Interviewer: Let's begin with the starting design and how it sits. The target is the lipid A 3-O-deacylase PagL from *Shimia*, an outer-membrane enzyme that trims an acyl chain from lipid A. The binder is a 92-residue minibinder.
Target sequence: MRKLLYAFLLSGNALQAQHWVLGAGYADFADAQAEDAGMISVEYHARPFVTRQRFSLAWGGALTLFETQDAHVGAGLVGRYQMGQRWFLEGSVMPGLFAHDKPRNDLGSEFEIRSLLAIGRRLKNGSSLSLALSHISNASTASRNPGLDALSLRWTMPLGR
Starting design: EEEDEDEEDEDKEFAKAFKILILVFLANWQSSNSDNKEVTEKVMKQLLGLVKEPEEDDDDDDDDDDLKDILLLAALFLKFMKLFKEKKKEQQ

In silico complex, binder last:
């Protein structure tokens, strides 16, 4: 009986918990004159407001810092889809604000949207590891929209109890 | 009996929501002007190729491979990062 409770709780906790996500990676600024950069990120995913058998939807926010001293902060929607017992797919869309330090890394607007796709694996210790491809652009709401693509490896730690 | 159909319909609605997130990603990505789209497209195809493989019904005995799966994700990260860096060096 207790084994069934743990199995049930572990299966449900991946879709029902708050998460912190720490990432490190590499950003390819698409403008040929722009400098590419290493990046780090911190995301927070709130407790999902939708939870189904294999799918959850939550609000989230993210801060991304680039070694070229650029930054993006955004908030939006995070979806998670459980493909098996340990593998999951994550997607998010986070409109936000981009600040650049050098004109060569200007993305064309302060308003920029981060879109992300990731594949991840839940580890035995309850955390997860994911590989993410993300894109930041203003979706042509401004006259210039060079964008950037980023590749990151991310560690996800569920909060609590 | 009817509850099973309702649960399936709810899963289909939320699968649609996840498809919308993927479509927004693709639309946002395609809206930008980039000389590096060939590398990004290659990386994206390989990532999505991992999603298309059928998930095996993972019994507990194969869980020894957490380290192998961690190393797989790390190796893919390094492989893809090298692709981006090599393309940028050719442009400079």
């Amino acid at each position: 009986m207790r084994k069934l409770l743990y199995a049930f709780l572990l299966s449900g906790n991946a879709l029902q918990a708050q998460h912190w996500v720490l990432g490190a990676g590499y950003a390819d600024f698409a403008d040929a004159q722009a400098e590419d950069a290493g990046m780090i990120s911190v995301e927070y995913h709130a407790r999902p407001f939708v939870t189904r058998q294999r799918f959850s939807l939550a609000w989230g926010g993210a801060l991304t810092l680039f070694e070229t001293q650029d930054a993006h902060v955004g908030a939006g929607l995070v979806g998670r889809y459980q493909m098996g017992q340990r593998w999951f797919l994550e997607g998010s869309v986070m409109p936000g604000l981009f600040a650049h330090d050098k004109p060569r890394n200007d993305l064309g607007s302060e308003f920029e949207i981060r879109s992300l796709l990731a594949i991840g694996r839940r580890l035995k210790n309850g955390s997860s590891l994911s590989l993410a491809l993300s894109h930041i652009s203003n979706a042509s709401t401004a006259s210039r929209n060079p964008g950037l693509d980023a590749l990151s490896l991310r560690w996800t730690m569920p909060l609590g109890r | 009996e009817e509850e099973d159909e309702d649960e399936e319909d709810e899963d289909k609605e939320f699968a649609k929501a996840f498809k919308i997130l993927i479509l927004v990603f693709l639309a946002n990505w395609q809206s930008s002007n980039s000389d590096n789209k060939e590398v990004t497209e290659k990386v994206m195809k390989q990532l999505l190729g991992l999603v298309k493989e059928p998930e095996e019904d993972d019994d507990d005995d194969d869980d020894d491979d957490d380290l192998k799966d961690i190393l797989l994700l790390a190796a893919l990260f390094l492989k893809f990062m090298k692709l981006f860096k090599e393309k940028k060096k050719e442009q400079q």
Where does the binder touch the target?

Designer: It is three helices laid across the target's strands. Helix 1 runs from F18, against the target's L89 and G91, through F25, against L116 and L117, to N28 and S31, which hydrogen-bond around S115, S137 and N145. Helix 2 is lighter, with M44 on the target's L133 and L47 and L50 on I119. Helix 3 sets I70, L73, F77, F80 and F84 along a greasy stripe from the target's L123 to Y26. Charged residues sit at its two ends: D66 and D69 near the target's R121, and K88 near D36.

Interviewer: How firmly is any of this known?

Designer: Structures and outcomes alike are computed, not measured; each verdict on binding is a model's prediction. Whether any version really binds is unknown.

Interviewer: The first step pairs D58→E, in a loop, with D66→I, at the start of helix 3. What happens?

Designer: The pair is predicted to destabilize the complex, so the template stays as it is. D66 makes a salt bridge with the target's R121, and its side chain hydrogen-bonds to the backbone of K124. I66 keeps only packing, on the target's L123 and N125. Position 58 grazes the target's Q85 before and after. A likely reason is that a greasy side chain cannot replace a negative charge beside basic residues.

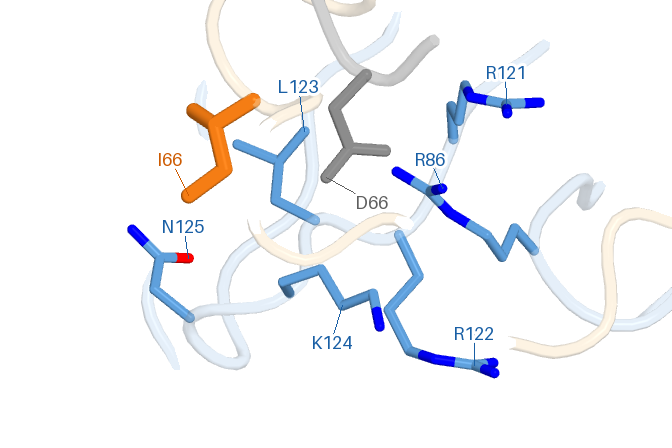
The D66→I substitution near the target's R121, L123 and K124, with the old side chain in gray, the new one in orange and the target's residues in blue. Here and below, any dashes link polar atoms that lie close in one sampled model; a bond that most other predictions lack is treated as absent in the text.

Interviewer: Next come two substitutions in helix 2, L50→I and E55→K.

Designer: Predicted binding is essentially unchanged, and the template stands. I50 packs on the target's I119 just as L50 does, which is unsurprising for two greasy side chains of equal size. E55 has only a glancing contact with the target's M83, and K55 has no lasting one, so little is at stake there.

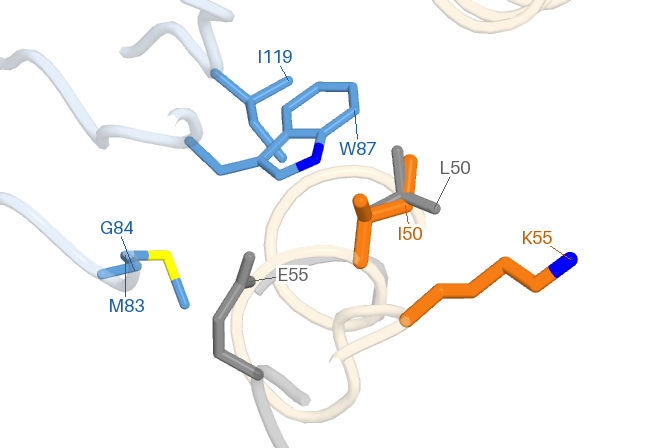
The L50→I and E55→K substitutions, with the target's M83, W87 and I119.

Interviewer: Then D69→H and K85→Y, both in helix 3.

Designer: No clear predicted effect in either direction; the template is kept. D69 packs on the target's W87 and R121 and forms a salt bridge with R121. H69 keeps the packing and hydrogen-bonds to R121, which may be enough to make up for the lost charge pair. At position 85, the lysine's packing on the target's Y26 thins to a light touch with tyrosine.

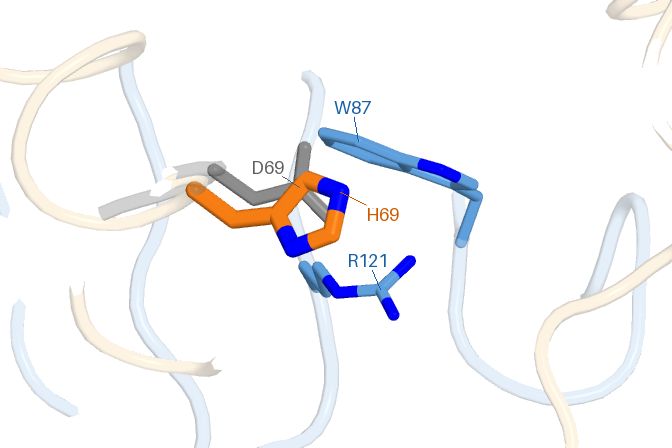
The D69→H substitution beside the target's W87 and R121.

Interviewer: Position 66 comes up again, now as D66→M, together with D63→E in the loop before it.

Designer: The combination is computed to be unfavorable, and the template does not change. M66 still packs on the target's L123 and K124, but the salt bridge to R121 and the hydrogen bond to K124's backbone are gone. D63's own backbone hydrogen bond to K124 disappears as well. Both changes loosen the hold on K124, so the loss can't be pinned on one. Still, methionine, like isoleucine, offers no charge to this basic patch.

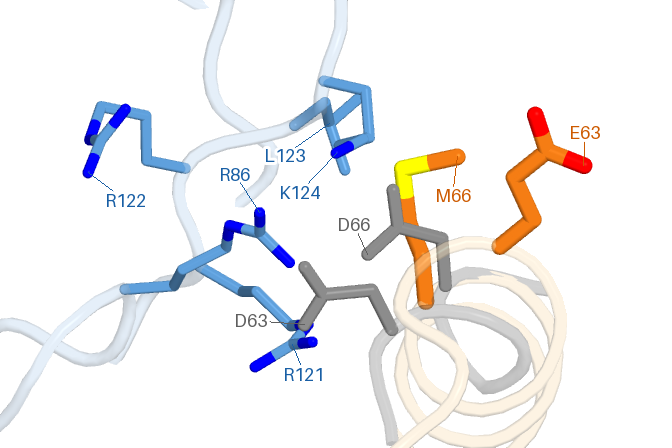
The D66→M and D63→E substitutions near the target's R121, L123 and K124.

Interviewer: What about F14→L in helix 1 with F77→V in helix 3?

Designer: A large predicted loss; the template holds. The model no longer places the variant reliably on the target, so there are no new contacts to read. In the template, F77 packs on the target's G25, L131, L151 and S152, while F14 only brushes F55. Valine is much smaller than phenylalanine, so a poorly filled site at 77 is a reasonable suspicion, though the two substitutions aren't separated.

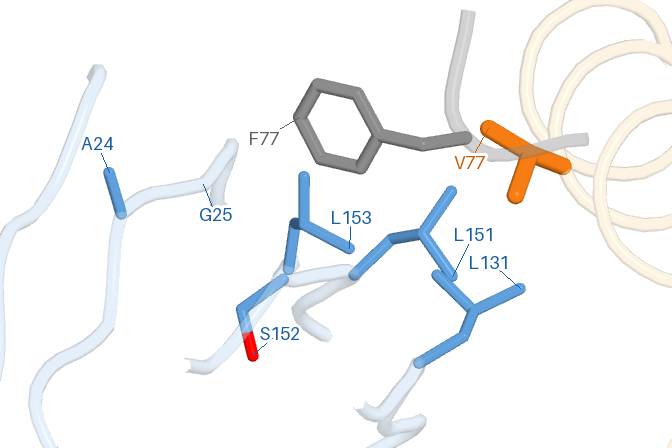
The F77→V substitution among the target's G25, L131, L151 and S152.

Interviewer: Now D9→M, near the start of helix 1, and S34→D, in the loop after it.

Designer: This pair is predicted to stabilize the complex, and it becomes the new template. The contacts only partly explain why. M9 touches nothing on the target, as D9 did before it. D34 packs on the target's A30, yet sits near two like charges, D28 and D149, which should not help. Elsewhere, D11 gains a salt bridge with the target's R54 and W29 a hydrogen bond to D149, while N36 loses its hydrogen bond to D28. Neither substitution can be given the credit.

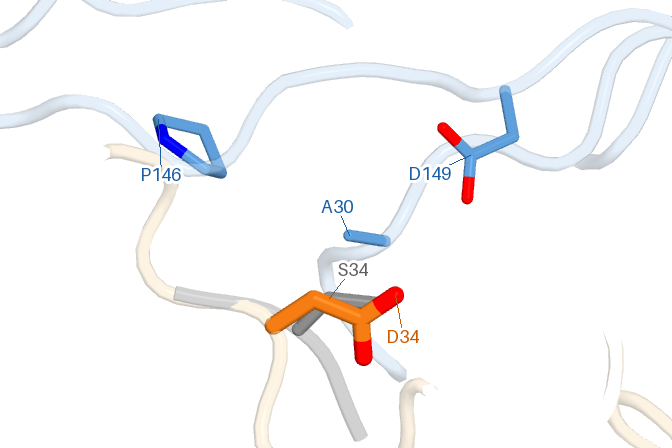
The S34→D substitution near the target's A30, P146 and D149.

Interviewer: On that new template, L21→F and N28→Q, both in helix 1.

Designer: Predicted binding is weaker, so the template with M9 and D34 stays. F21 spreads from the target's G91 onto S92 and V93. Q28 still reaches I113, S115 and S137 through its side chain, but the hydrogen bonds from residue 28's own backbone to the target's H135 and S137 are lost. Glutamine has the same amide as asparagine on a longer chain, and that extra length may disturb a close fit. The larger ring at 21 could equally be to blame.

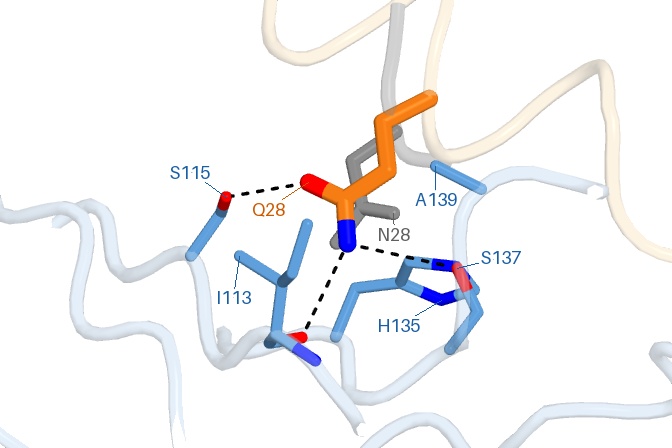
The N28→Q substitution with the target's I113, S115, H135 and S137.

Interviewer: L21→F returns, this time with F77→Y in helix 3.

Designer: Again the predicted effect is negative, and the template stands. On paper the contacts look richer: F21 now reaches the target's L57, L77 and V78, and Y77 keeps all of F77's packing while adding a hydrogen bond to the backbone of Y26. W29, though, loses its hydrogen bond to the target's D149, and N33 lets go of N145. The contacts don't settle the matter. L21→F is common to both weaker pairs, which makes it a suspect rather than a proven cause.

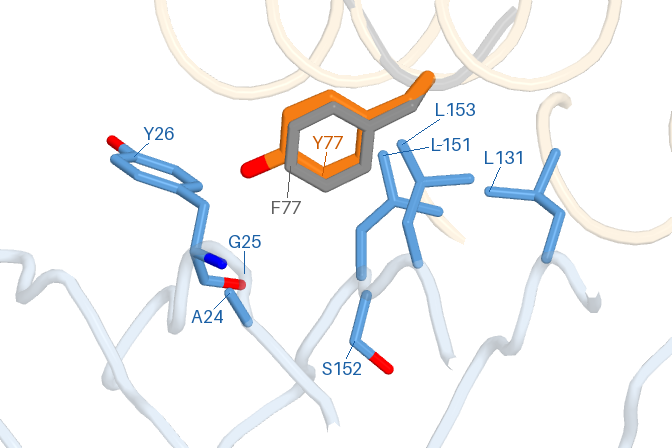
The F77→Y substitution among the target's G25, Y26, L131 and L151.

Interviewer: Next, E55→D in helix 2 and K87→A in helix 3.

Designer: Computed to be unfavorable, and not carried forward. K87 packs on the target's D28 and forms a salt bridge with it; A87 does neither. Losing a positive charge opposite an acid is the simplest reading, particularly as position 55 has so little contact to lose. The salt bridge between D11 and the target's R54 also drops out.

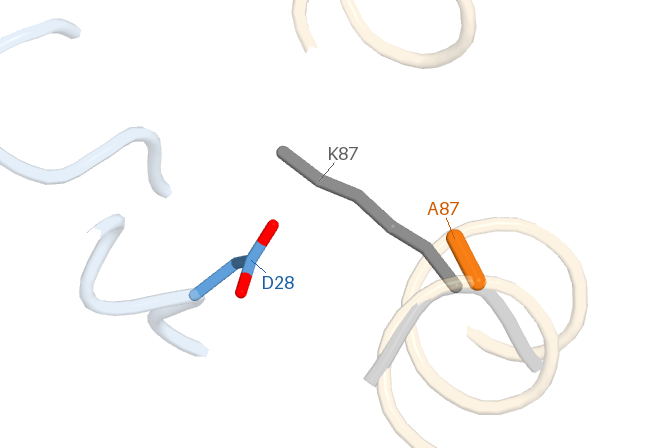
The K87→A substitution beside the target's D28.

Interviewer: Further along the same helix, M81→Y and F84→A.

Designer: Here the complex is predicted to be strongly destabilized, and the template remains. Y81 packs on the target's Y26 as M81 does. F84, by contrast, rests on Y26, D28 and D149, and A84 keeps only D28. The missing aromatic bulk at 84 is the likelier cause, though the pair was changed together.

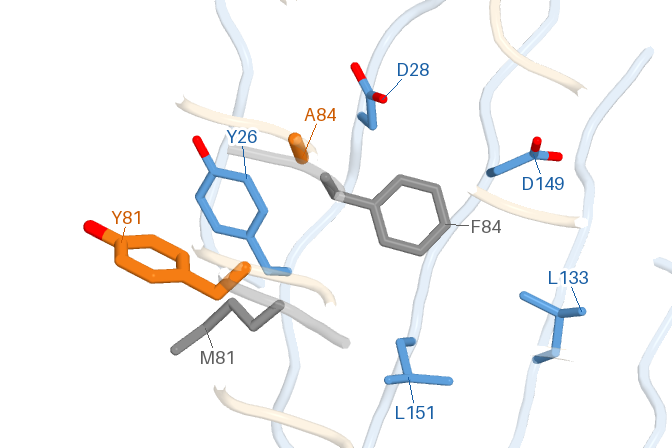
The F84→A and M81→Y substitutions near the target's Y26, D28 and D149.

Interviewer: Positions 66 and 77 now change together, as D66→T and F77→L.

Designer: Another large predicted loss, with the template unchanged. The variant has no dependable placement on the target, so its contacts can't be compared. What is at risk is clear from the template: D66 pairs with the target's R86 and R121, and F77 fills the space around G25, L131 and L151. Threonine has no charge and leucine no ring, and either lack could contribute.

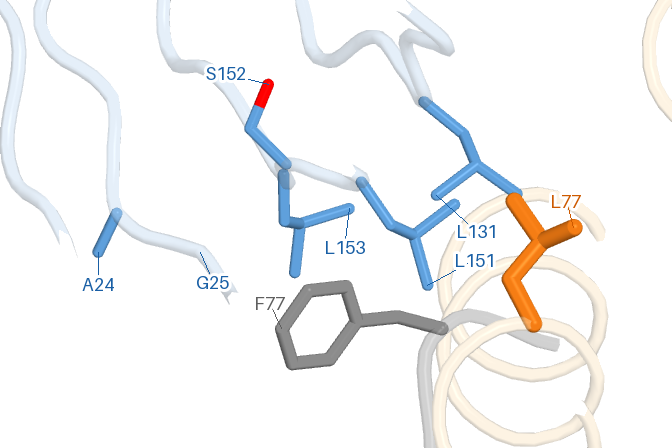
The F77→L substitution laid onto the earlier design's pose, near the target's G25, L131 and L151.

Interviewer: Then F84→Y, with Q92→V at the very end of the chain.

Designer: Predicted binding is weaker, and the template is kept. Y84 packs on the same three target residues as F84: Y26, D28 and D149. Q92 merely grazes the target's A32, and V92 doesn't hold even that. Some contacts shift in helix 1, where F18 no longer packs on the target's F55. Nothing at the substituted positions accounts for the loss.

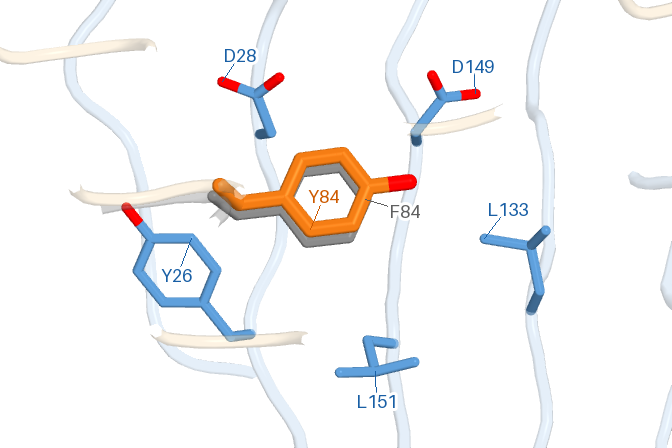
The F84→Y substitution with the target's Y26, D28 and D149.

Interviewer: What do D69→Q and A74→Y do, both in helix 3?

Designer: Very little: the predicted change is negligible, and the template stays. Q69 gives up the salt bridge with the target's R121 but still packs on R121 and W87. Y74 adds packing on the target's L153, where A74 has only a faint touch. The two may offset each other, or neither may matter much.

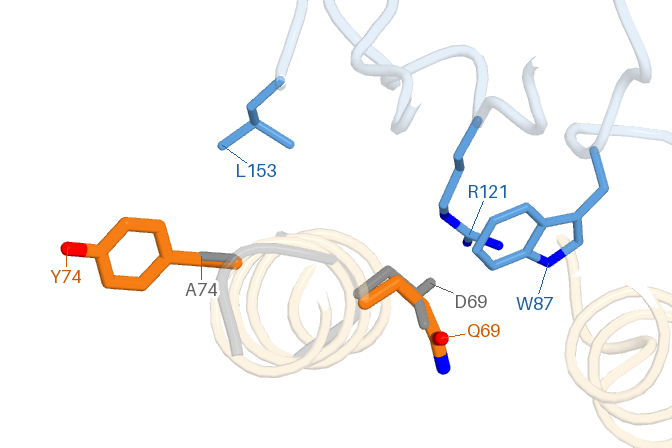
The D69→Q and A74→Y substitutions with the target's W87, R121 and L153.

Interviewer: Now F14→M in helix 1 and M44→L in helix 2.

Designer: Predicted binding holds level, so the template is not replaced. M14 keeps its packing on the target's R52 and F55 and loses only V50, and L44 sits on L133 as M44 does. Each swap trades one sizable greasy side chain for another, which probably explains the tolerance.

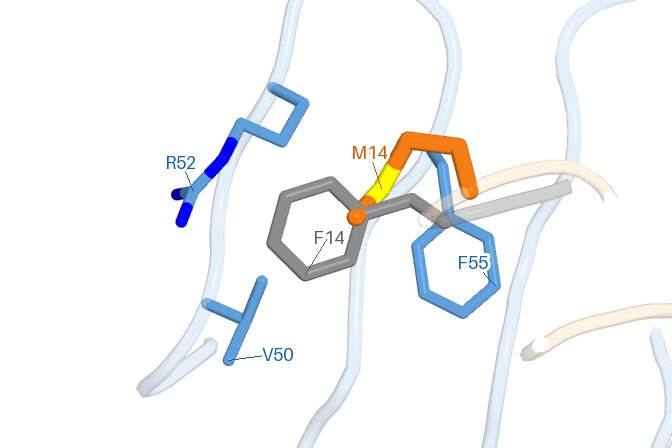
The F14→M substitution near the target's V50, R52 and F55.

Interviewer: Next, F80→I and K88→I, both in helix 3.

Designer: This pair is predicted to destabilize the complex severely, and the template stands. Once more the model finds no trustworthy placement. In the template, F80 packs on the target's L131 and L151, while K88 forms a salt bridge with D36 and hydrogen-bonds to nearby loop backbone. Isoleucine removes a ring at one site and a positive charge at the other, and the result doesn't say which counts more.

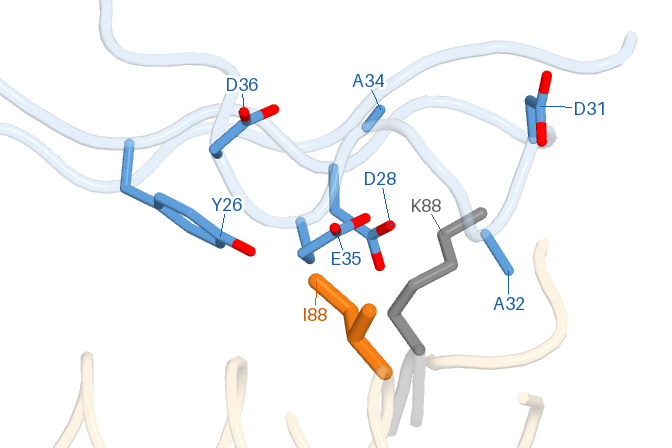
The K88→I substitution near the target's D31, A34 and D36.

Interviewer: F18→I in helix 1 and F84→R in helix 3?

Designer: Also a large predicted loss, and not adopted. The placement is again unreliable. F18 packs on six target residues, among them F55, Y81 and L89, and F84 leans on Y26. Both substitutions remove an aromatic ring from a contact site, so the blame can't be divided.

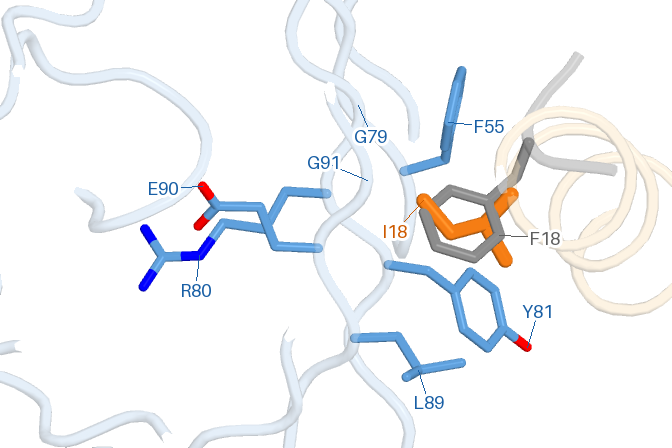
The F18→I substitution among the target's F55, Y81, L89 and G91.

Interviewer: And A15→F in helix 1 with P54→A in helix 2?

Designer: A predicted gain, and the pair is carried into the template. A15 has no lasting contact, whereas F15 packs on the target's Y81. A54 stays on the target's W87, as P54 does. Some helix 2 contacts are lost, V43's with L133 and V51's with M83. The new aromatic contact at 15 is a plausible source of the gain, but P54→A may share in it.

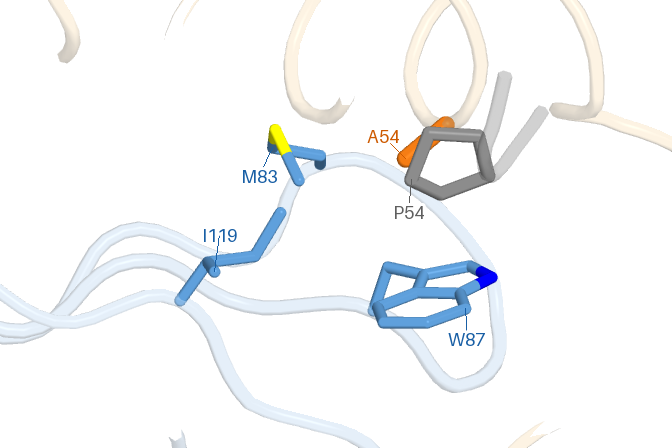
The P54→A substitution near the target's M83, W87 and I119.

Interviewer: That is the last step. Which design comes out best?

Designer: This template does. It differs from the start by D9→M, A15→F, S34→D and P54→A, and its predicted gain over the start is large.
Final design: EEEDEDEEMEDKEFFKAFKILILVFLANWQSSNDDNKEVTEKVMKQLLGLVKEAEEDDDDDDDDDDLKDILLLAALFLKFMKLFKEKKKEQQ

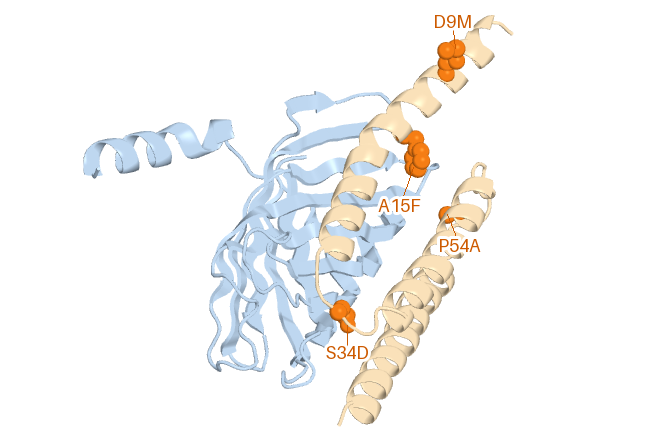
The whole final complex, with the target in pale blue, the binder in pale orange and the side chains that differ from the start as orange spheres.

Interviewer: So what does this target want from a binder?

Designer: Above all, the predictions favor large aromatic side chains along its greasy strands. F18 sits over the target's F55, Y81 and L89, F77 over L131 and L151, and F84 over Y26. Every substitution tried at these three positions came with a predicted loss, though always alongside another change. Even tyrosine at 77 or 84 fared worse, so plain phenylalanine looks the safer choice. F80 probably belongs with them, on thinner evidence. F15 suggests there is room for one more ring against the target's Y81.

Interviewer: And the charged ends?

Designer: They call for opposite signs. Near the target's R121 and K124, an acid at 66 is favored; isoleucine, methionine and threonine there all came with losses. At the other end, lysines at 87 and 88 suit the target's D28 and D36, and removing either charge went with a loss. D69 is more forgiving, since histidine and glutamine both came out level in their pairs.

Interviewer: What should a designer avoid, and where is there freedom?

Designer: The predictions advise against shrinking the key aromatics or putting greasy side chains where a charge pair sits. They also urge caution with a larger ring at 21 or a longer amide at 28, where N28 already hydrogen-bonds to the target's S115 and S137. Freedom appears at 14, where methionine is tolerated though leucine was part of a failing pair, and at 44 and 50, where similar greasy side chains swap evenly. D34 belongs to the best design, but its closeness to the target's D28 and D149 makes it a poor general rule: acids near acids remain a risk.